Fitting a nanobody to 4-carboxymuconolactone decarboxylase

How can a binder cover oily side chains without stranding the charged groups beside them? That is the problem posed by a largely helical site on 4-carboxymuconolactone decarboxylase from Rhodobacterales, where aromatic and aliphatic residues lie among acids and bases. All structures here are computed, and every verdict on binding comes from a prediction of the interface, not a measurement.

Target sequence: MNSKIKLGMKTRKSVLGKDHLDKVSENITDLDKPFQEFITEYAWGNVWSNPKLSKRERSMLTLVILASQGSYEEFKLHVKACRNTETSPDDMIEAMMHVAIYAGLPKANSAIKLIKEEIKLWN

Starting nanobody: QVQLQESGGGLVQTGGSLRLSCKASGRTFSRLAMAWSRQAPGKQREFVASILWDEDRTYYSGSVKGRFTVSRDNAKETVYLQMNDLKPEDSAVYYCAALELLPGSLGGSFKIYWGRGTQVTVSS

This is the structural model for those sequences.
């Protein structure tokens, strides 16, 4: 087994959680297996595992990209992940200020609504 | 949106060869991973081969490994399936698939686009 894939599985689990990783693993078929291995190796084993940026910083970048693209299903998942990457609600709101300036207020407002909905569950 | 058009199917005798093509229209072919699946009458669709946007990473089902070769030409936005040493059990409708990898998080956020399929019939 590739050492980057092993590292990627560990990092992916620490960021997204075991339950989520288990559900993804249960649904892998031969069609998407090579793509799942690629994601695990390059996104998680290379990018997310590189200590040059903290997990917190990587979460903030990810939220900005997803909100700017309007990818709200994936955005909600990464808001949940922020609990694991030590990305505070204040951090998330500050990241959305950049979305408002560079991608537009409607996208930032939609993203902030999703943040508020998720952090209610943190109590 | 990605549209896929397969071609190259037909009737061939056992031991023969065919080359299937799948033209992808739309944007950013280099962001698409490509795959071939097939479905024989009365059977479930099964995976045949795939090729990632990393040109050297290919994957084959056990039933076709060593006989089939998948390749891609990014300038022509086309993926190919070279099928050699064909057998009657290879008779099926062959479908092209494109997988658009979405950035992020889940490792499962793909958009999958399917072609209409092309019939391959291998006679005894």
């Amino acid at each position: 087994m590739n050492s980057k894939i092993k590292l990627g599985m560990k990092t992916r689990k620490s960021v997204l959680g075991k339950d989520h990783l288990d559900k993804v693993s249960e649904n892998i078929t031969d069609l998407d297996k090579p793509f799942q291995e690629f994601i695990t190796e390059y996104a998680w084993g290379n990018v997310w595992s590189n200590p040059k940026l903290s997990k917190r910083e990587r979460s903030m970048l990810t939220l900005v990209i997803l909100a700017s693209q309007g990818s709200y299903e994936e955005f909600k998942l990464h808001v949940k992940a922020c609990r694991n990457t030590e990305t505070s609600p204040d951090d998330m709101i500050e990241a959305m200020m950049h979305v408002a300036i560079y991608a537009g207020l409607p996208k930032a407002n939609s993203a902030i609504k999703l943040i508020k909905e998720e952090i209610k569950l943190w109590n | 949106q990605v549209q896929l058009q397969e071609s190259g199917g037909g009737l061939v005798q056992t031991g023969g060869s065919l080359r299937l093509s799948c033209k992808a229209s739309g944007r950013t072919f280099s962001r698409l991973a490509m795959a071939w699946s097939r479905q024989a009458p009365g059977k479930q669709r099964e995976f045949v081969a795939s090729i990632l946007w990393d040109e050297d990473r290919t994957y084959y089902s056990g039933s076709v490994k060593g006989r089939f070769t998948v390749s891609r030409d990014n300038a022509k936005e086309t993926v190919y399936l070279q099928m050699n040493d064909l057998k009657p059990e290879d008779s099926a409708v062959y479908y092209c698939a494109a997988l658009e990898l979405l950035p992020g998080s889940l490792g499962g956020s793909f958009k999958i686009y399917w072609g209409r399929g092309t019939q391959v019939t291998v006679s005894s």

Numbering runs sequentially along each chain, not by an antibody scheme. In the starting model, the nanobody's Leu52 and Trp53 in CDR2 rest against the target's Phe35 and Phe38, and its Arg57 forms a salt bridge with Glu41. Leu99 and Phe110 in CDR3 also meet Phe35, while framework residues Phe47 and Trp114 cover the target's Leu31. Each mutant is made from, and compared with, the working design, meaning the best so far. Replacements are always in the nanobody, and the partners they contact belong to the target.

What does Asp56→Ser/Pro103→Lys do in CDR2 and CDR3?

Prediction: The pair is harmless, though no improvement, and is not kept. Asp56 has no consistent partner, and Pro103 only grazes Leu66 and Gln69, so there may be little to lose. The mutant cannot be placed reliably, which leaves its new contacts unknown.

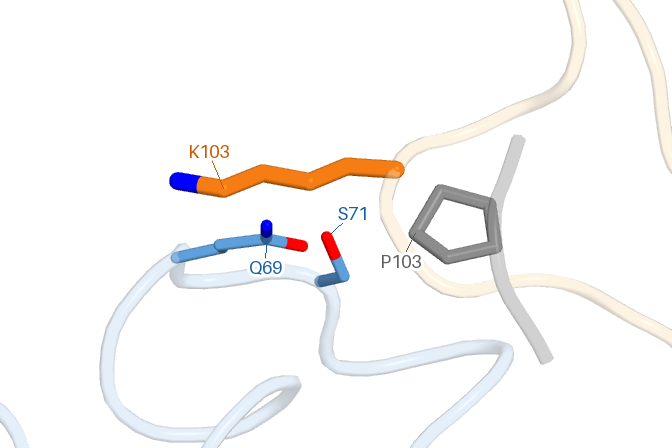
Pro103→Lys overlaid on the earlier pose near Gln69 and Ser71, with the old side chain gray, the new one orange and target residues blue. Throughout, dashed lines are the polar contacts of just the one model drawn; a bond that most other predictions lack is treated as absent in the text.

How does Ser105→Trp/Leu106→Ala fare in CDR3?

Prediction: The effect is positive, and this becomes the working design. Ser105 only brushes Glu74, whereas tryptophan spreads over Phe38, Ile39 and Ala43. Leu106 makes a backbone hydrogen bond to Arg12; alanine makes one to Trp44 and also nestles against it. Either added nonpolar burial or a better fit at 106 could be responsible.

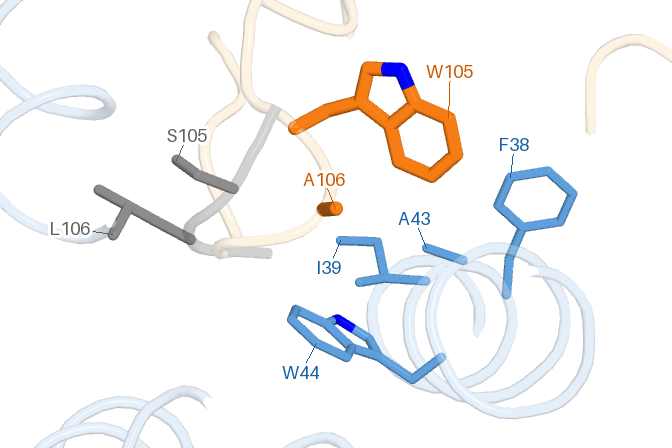
Ser105→Trp/Leu106→Ala by Phe38, Ile39, Ala43 and Trp44, with the old binder overlaid on the new pose.

What follows from Leu52→Ala/Ile112→Ala, in CDR2 and CDR3?

Prediction: The pair is harmful and is dropped. Leu52 leans on Phe38 and Ile112 on Leu31, and the mutant has no dependable pose. Methyl groups probably cannot reach as far across these oily surfaces, though either loss might dominate.

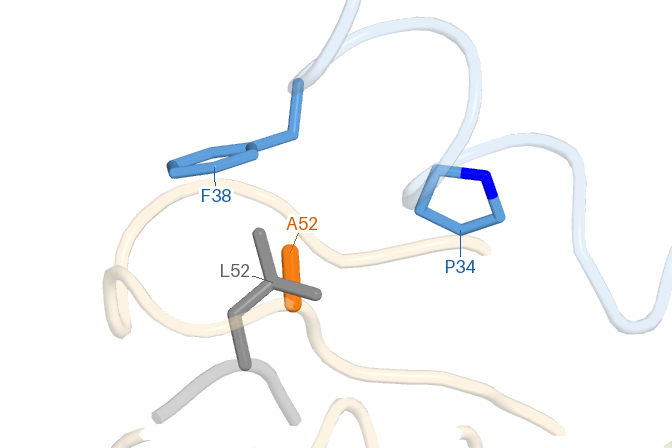
Leu52→Ala beside the target's Pro34 and Phe38.

What happens with Gly107→Tyr in CDR3?

Prediction: This replacement is helpful and joins the working design. Glycine offers a backbone hydrogen bond to His20. Tyrosine settles among Leu16, Leu66, Glu74, Leu77 and His78, and hydrogen-bonds to His78. A ring with a polar tip appears well suited to a pocket that combines leucines with polar groups.

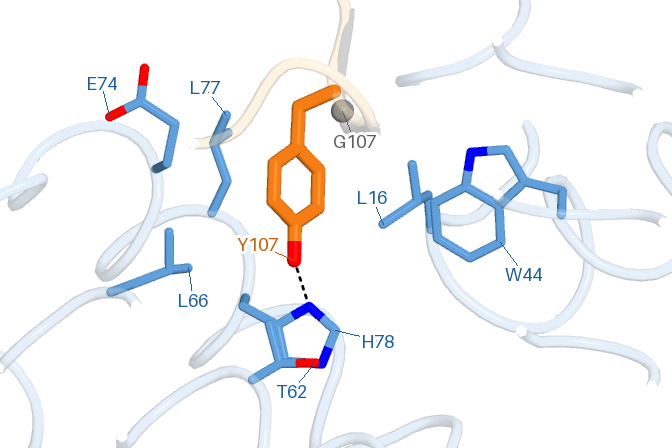
Gly107→Tyr among the target's Leu16, Leu66, Glu74, Leu77 and His78.

How does the interface respond to Phe110→Val in CDR3?

Prediction: The replacement is harmless but brings no gain, so phenylalanine stays. Its ring lies against Asp32 and Phe35, while valine just skims Ile39. That lost packing costs so little suggests the ring is dispensable in this design.

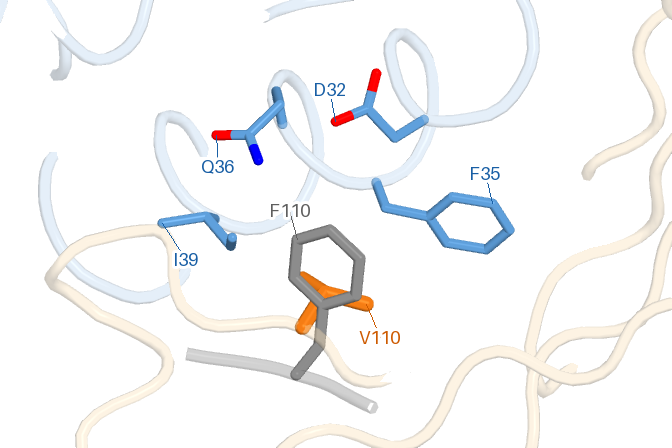
Phe110→Val near the target's Asp32, Phe35, Gln36 and Ile39.

What comes of Trp53→Val/Ala106→Ser, in CDR2 and CDR3?

Prediction: The effect is strongly negative, and the working design stands. Trp53 covers Phe35 and Phe38, and Ala106 sits against Trp44 with its backbone hydrogen bond. No reliable pose emerges for the mutant. Valine removes a broad aromatic face and serine adds a hydroxyl at a snug spot; either could be costly.

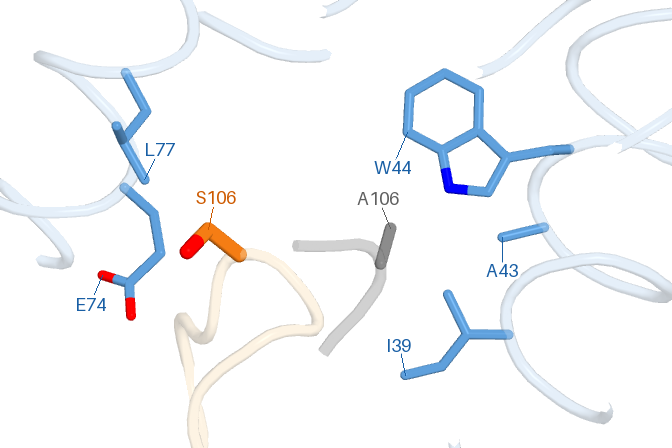
Ala106→Ser overlaid on the earlier pose near Ile39, Ala43 and Trp44.

What about Ser50→Arg/Leu99→Gly, in CDR2 and CDR3?

Prediction: These replacements are very harmful together and are discarded. Ser50 lies at the fringe of Pro34, and Leu99 presses on Asp32 and Phe35. The mutant's placement is uncertain. Arginine may crowd a mostly nonpolar spot, while glycine would uncover part of Phe35 and could loosen the loop.

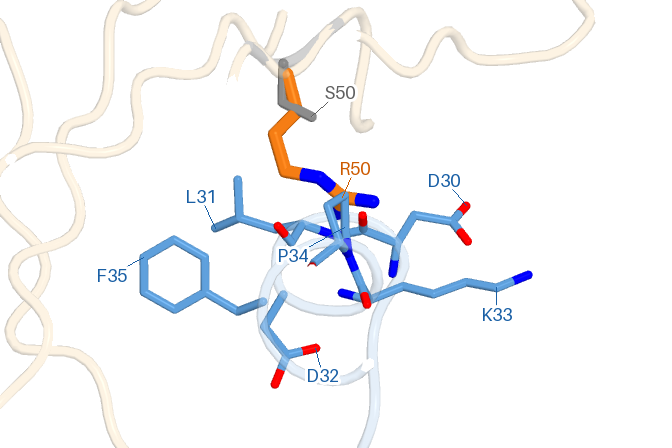
Ser50→Arg overlaid on the earlier pose near Asp32, Pro34 and Phe35.

How does Ser50→Tyr/Gly104→Arg, in the same loops, compare?

Prediction: The effect is negative, and neither replacement is retained. Tyrosine reaches Pro34 and Phe35, where serine scarcely meets Pro34. Arginine lies against Glu74, where glycine only skirts Leu66 and Glu74. Meanwhile the binder's Tyr107 loses touch with Leu66. The added bulk may disturb the fit, but the contacts do not settle the cause.

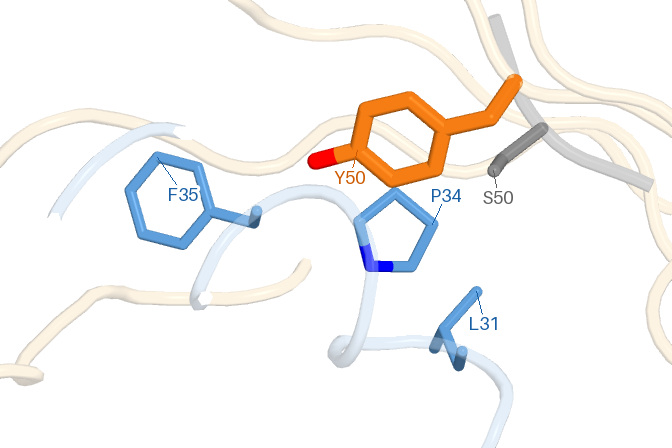
Ser50→Tyr beside the target's Leu31, Pro34 and Phe35.

What does Ala106→Arg do in CDR3?

Prediction: It is severely harmful, so alanine remains. Alanine fits against Trp44 and hydrogen-bonds to it through the backbone, whereas the arginine mutant has no trustworthy pose. A long, charged side chain probably cannot be housed where a methyl group sits comfortably.

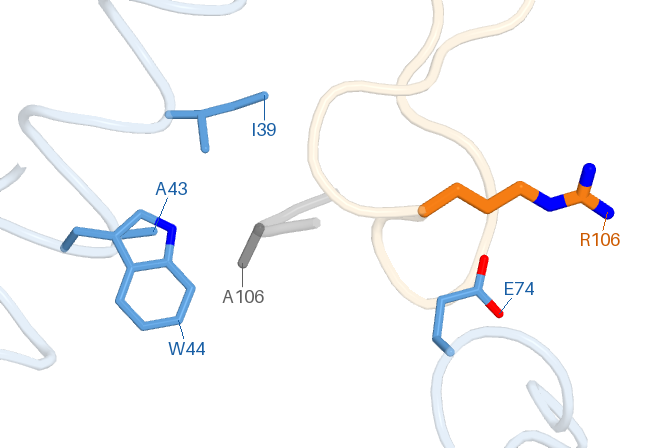
Ala106→Arg overlaid on the earlier pose near Ile39, Ala43, Trp44 and Glu74.

What is the result of Trp105→Ser/Ile112→Leu in CDR3?

Prediction: The effect is strongly positive, giving a new working design. Tryptophan's contacts with Phe38, Ile39 and Ala43 give way to serine's with Phe35 and Ile39. Leucine meets Leu31, as isoleucine does. Elsewhere in the binder, Arg57 gains Phe38, while Leu101 loses Phe35 and Tyr107 loses Leu66.

The restored serine may let the loop seat better, or leucine's shape may suit Leu31. Credit cannot be divided, but tryptophan at 105 is evidently not required, despite arriving in a helpful pair.

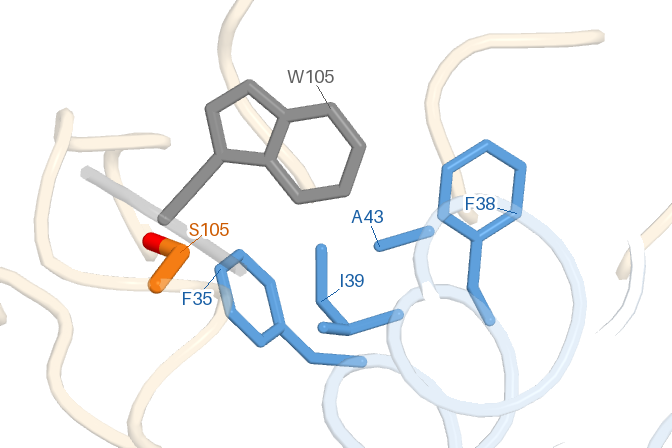
Trp105→Ser near the target's Phe35, Phe38, Ile39 and Ala43.

How does Arg57→Gly/Leu101→Phe, in CDR2 and CDR3, turn out?

Prediction: The combination is highly harmful and is set aside. Arg57 rests on Phe38 and pairs its charge with Glu41, and glycine can do neither. Leu101 only edges Phe35 and Ile39, where a rigid ring might fit poorly. Without a dependable pose, both explanations remain open.

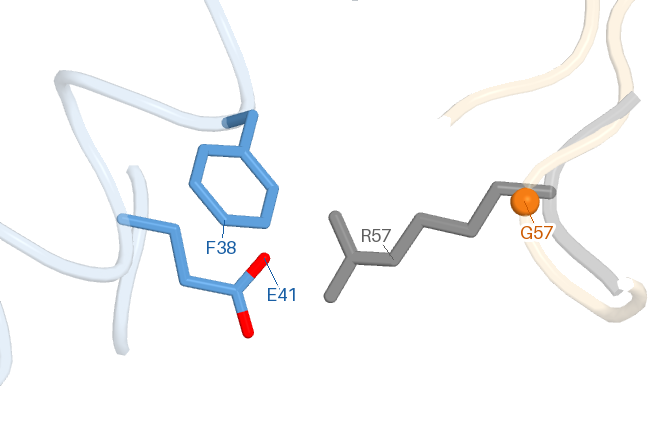
Arg57→Gly beside the target's Phe38 and Glu41.

What happens with Phe110→His in CDR3?

Prediction: The effect is sharply negative, and phenylalanine is kept. Histidine meets the same Asp32 and Phe35, yet the binder's Arg57 loses its salt bridge with Glu41. Since valine is tolerated here, albeit in an earlier design, polarity seems a likelier problem than reduced size.

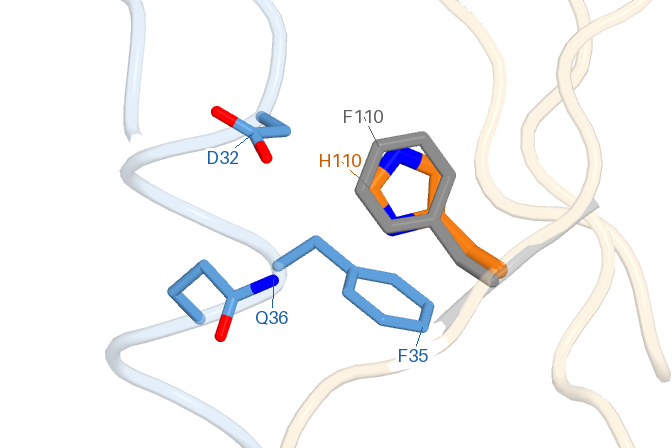
Phe110→His near the target's Asp32, Phe35 and Gln36.

What follows from Pro103→Asp in CDR3?

Prediction: This replacement is very harmful and goes no further. Proline lightly touches Leu66, Gln69, Ser71 and Glu74, and aspartate only Gln69 and Ser71. Other loop contacts shift: Ser105 leaves Phe35 and Ile39, Leu101 takes them up, and Tyr107's backbone hydrogen bond moves from His20 to Arg12. Lysine here is part of a harmless pair, so repulsion from Glu74 may matter more than losing proline's rigidity.

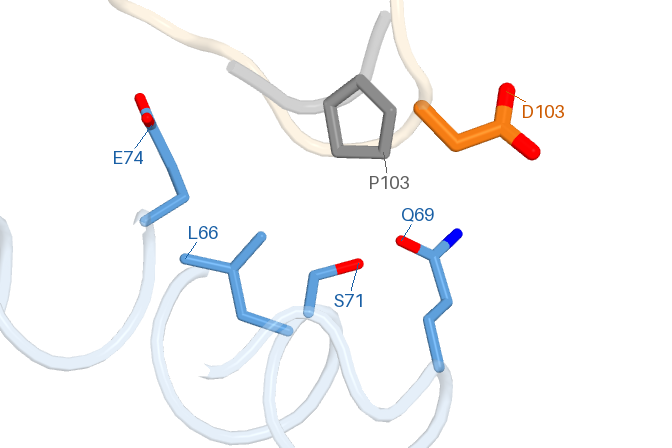
Pro103→Asp near the target's Leu66, Gln69, Ser71 and Glu74.

What does Arg57→Leu/Tyr107→Ile do in CDR2 and CDR3?

Prediction: The effect is heavily negative, leaving the working design unchanged. Arg57 engages Phe38 and Glu41. Tyr107 fills the pocket of Leu16, Glu74, Leu77 and His78, with hydrogen bonds to His78 and, through its backbone, His20. The mutant cannot be positioned with confidence. Aliphatic side chains supply neither a salt bridge nor a hydroxyl, and either loss could explain the result.

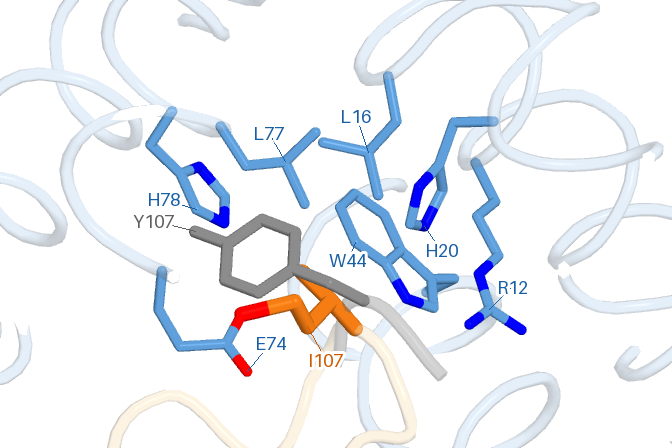
Tyr107→Ile among the target's Leu16, His20, Glu74, Leu77 and His78.

How does Leu102→Ser fare in CDR3?

Prediction: The replacement is helpful and is carried forward. Neither side chain holds a steady target contact, although the neighboring Leu101 regains Phe35. Serine may suit an exposed position or ease the loop's shape, but the contacts alone do not explain the gain.

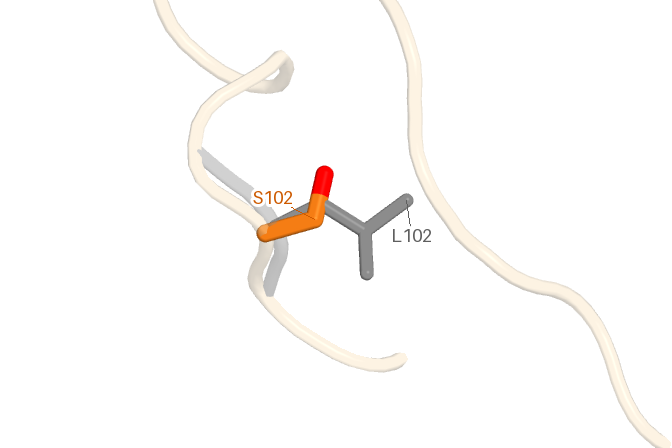
Leu102→Ser, with no target residue close enough to be drawn.

That mutant is the best design overall. It carries Leu102→Ser/Leu106→Ala/Gly107→Tyr/Ile112→Leu relative to the start, with position 105 back at serine. Its interface is modelled confidently, and its predicted binding is far better than the starting nanobody's.

Final nanobody: QVQLQESGGGLVQTGGSLRLSCKASGRTFSRLAMAWSRQAPGKQREFVASILWDEDRTYYSGSVKGRFTVSRDNAKETVYLQMNDLKPEDSAVYYCAALELSPGSAYGSFKLYWGRGTQVTVSS

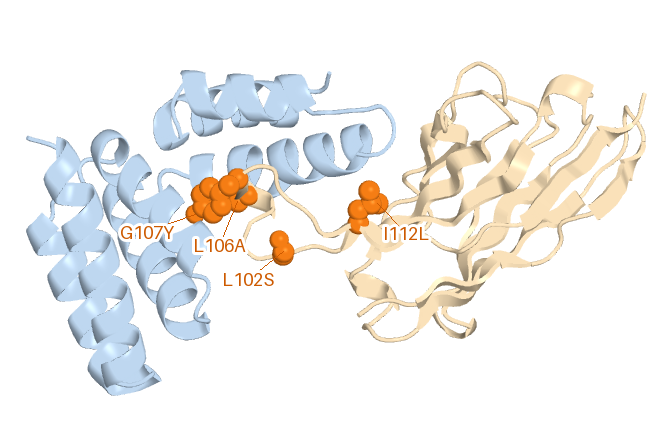
The final complex, with the target pale blue, the binder pale orange and side chains that differ from the start as orange spheres.

What does this target want from a binder? The predictions favor nonpolar cover for its Leu31, Pro34, Phe35 and Phe38, supplied by the nanobody's Phe47, Leu52, Trp53, Tyr59, Leu99, Leu101, Phe110, Leu112 and Trp114. They favor tyrosine at 107, reaching between the target's Leu16 and Leu77 and hydrogen-bonding to His78. Small residues suit 105 and 106, against the target's Ile39 and Trp44, and serine is preferred to leucine at 102. Arg57 opposite the target's Glu41 looks worth keeping, although it is never replaced alone.

The clearest things to avoid are arginine at 106, aspartate at 103 and histidine at 110. Evidence from paired replacements also cautions against enlarging Ser50 or Gly104 and against trimming Leu52, Trp53 or Leu99. Throughout, the predictions favor side chains matched to the local space and polarity over ones that simply add contact.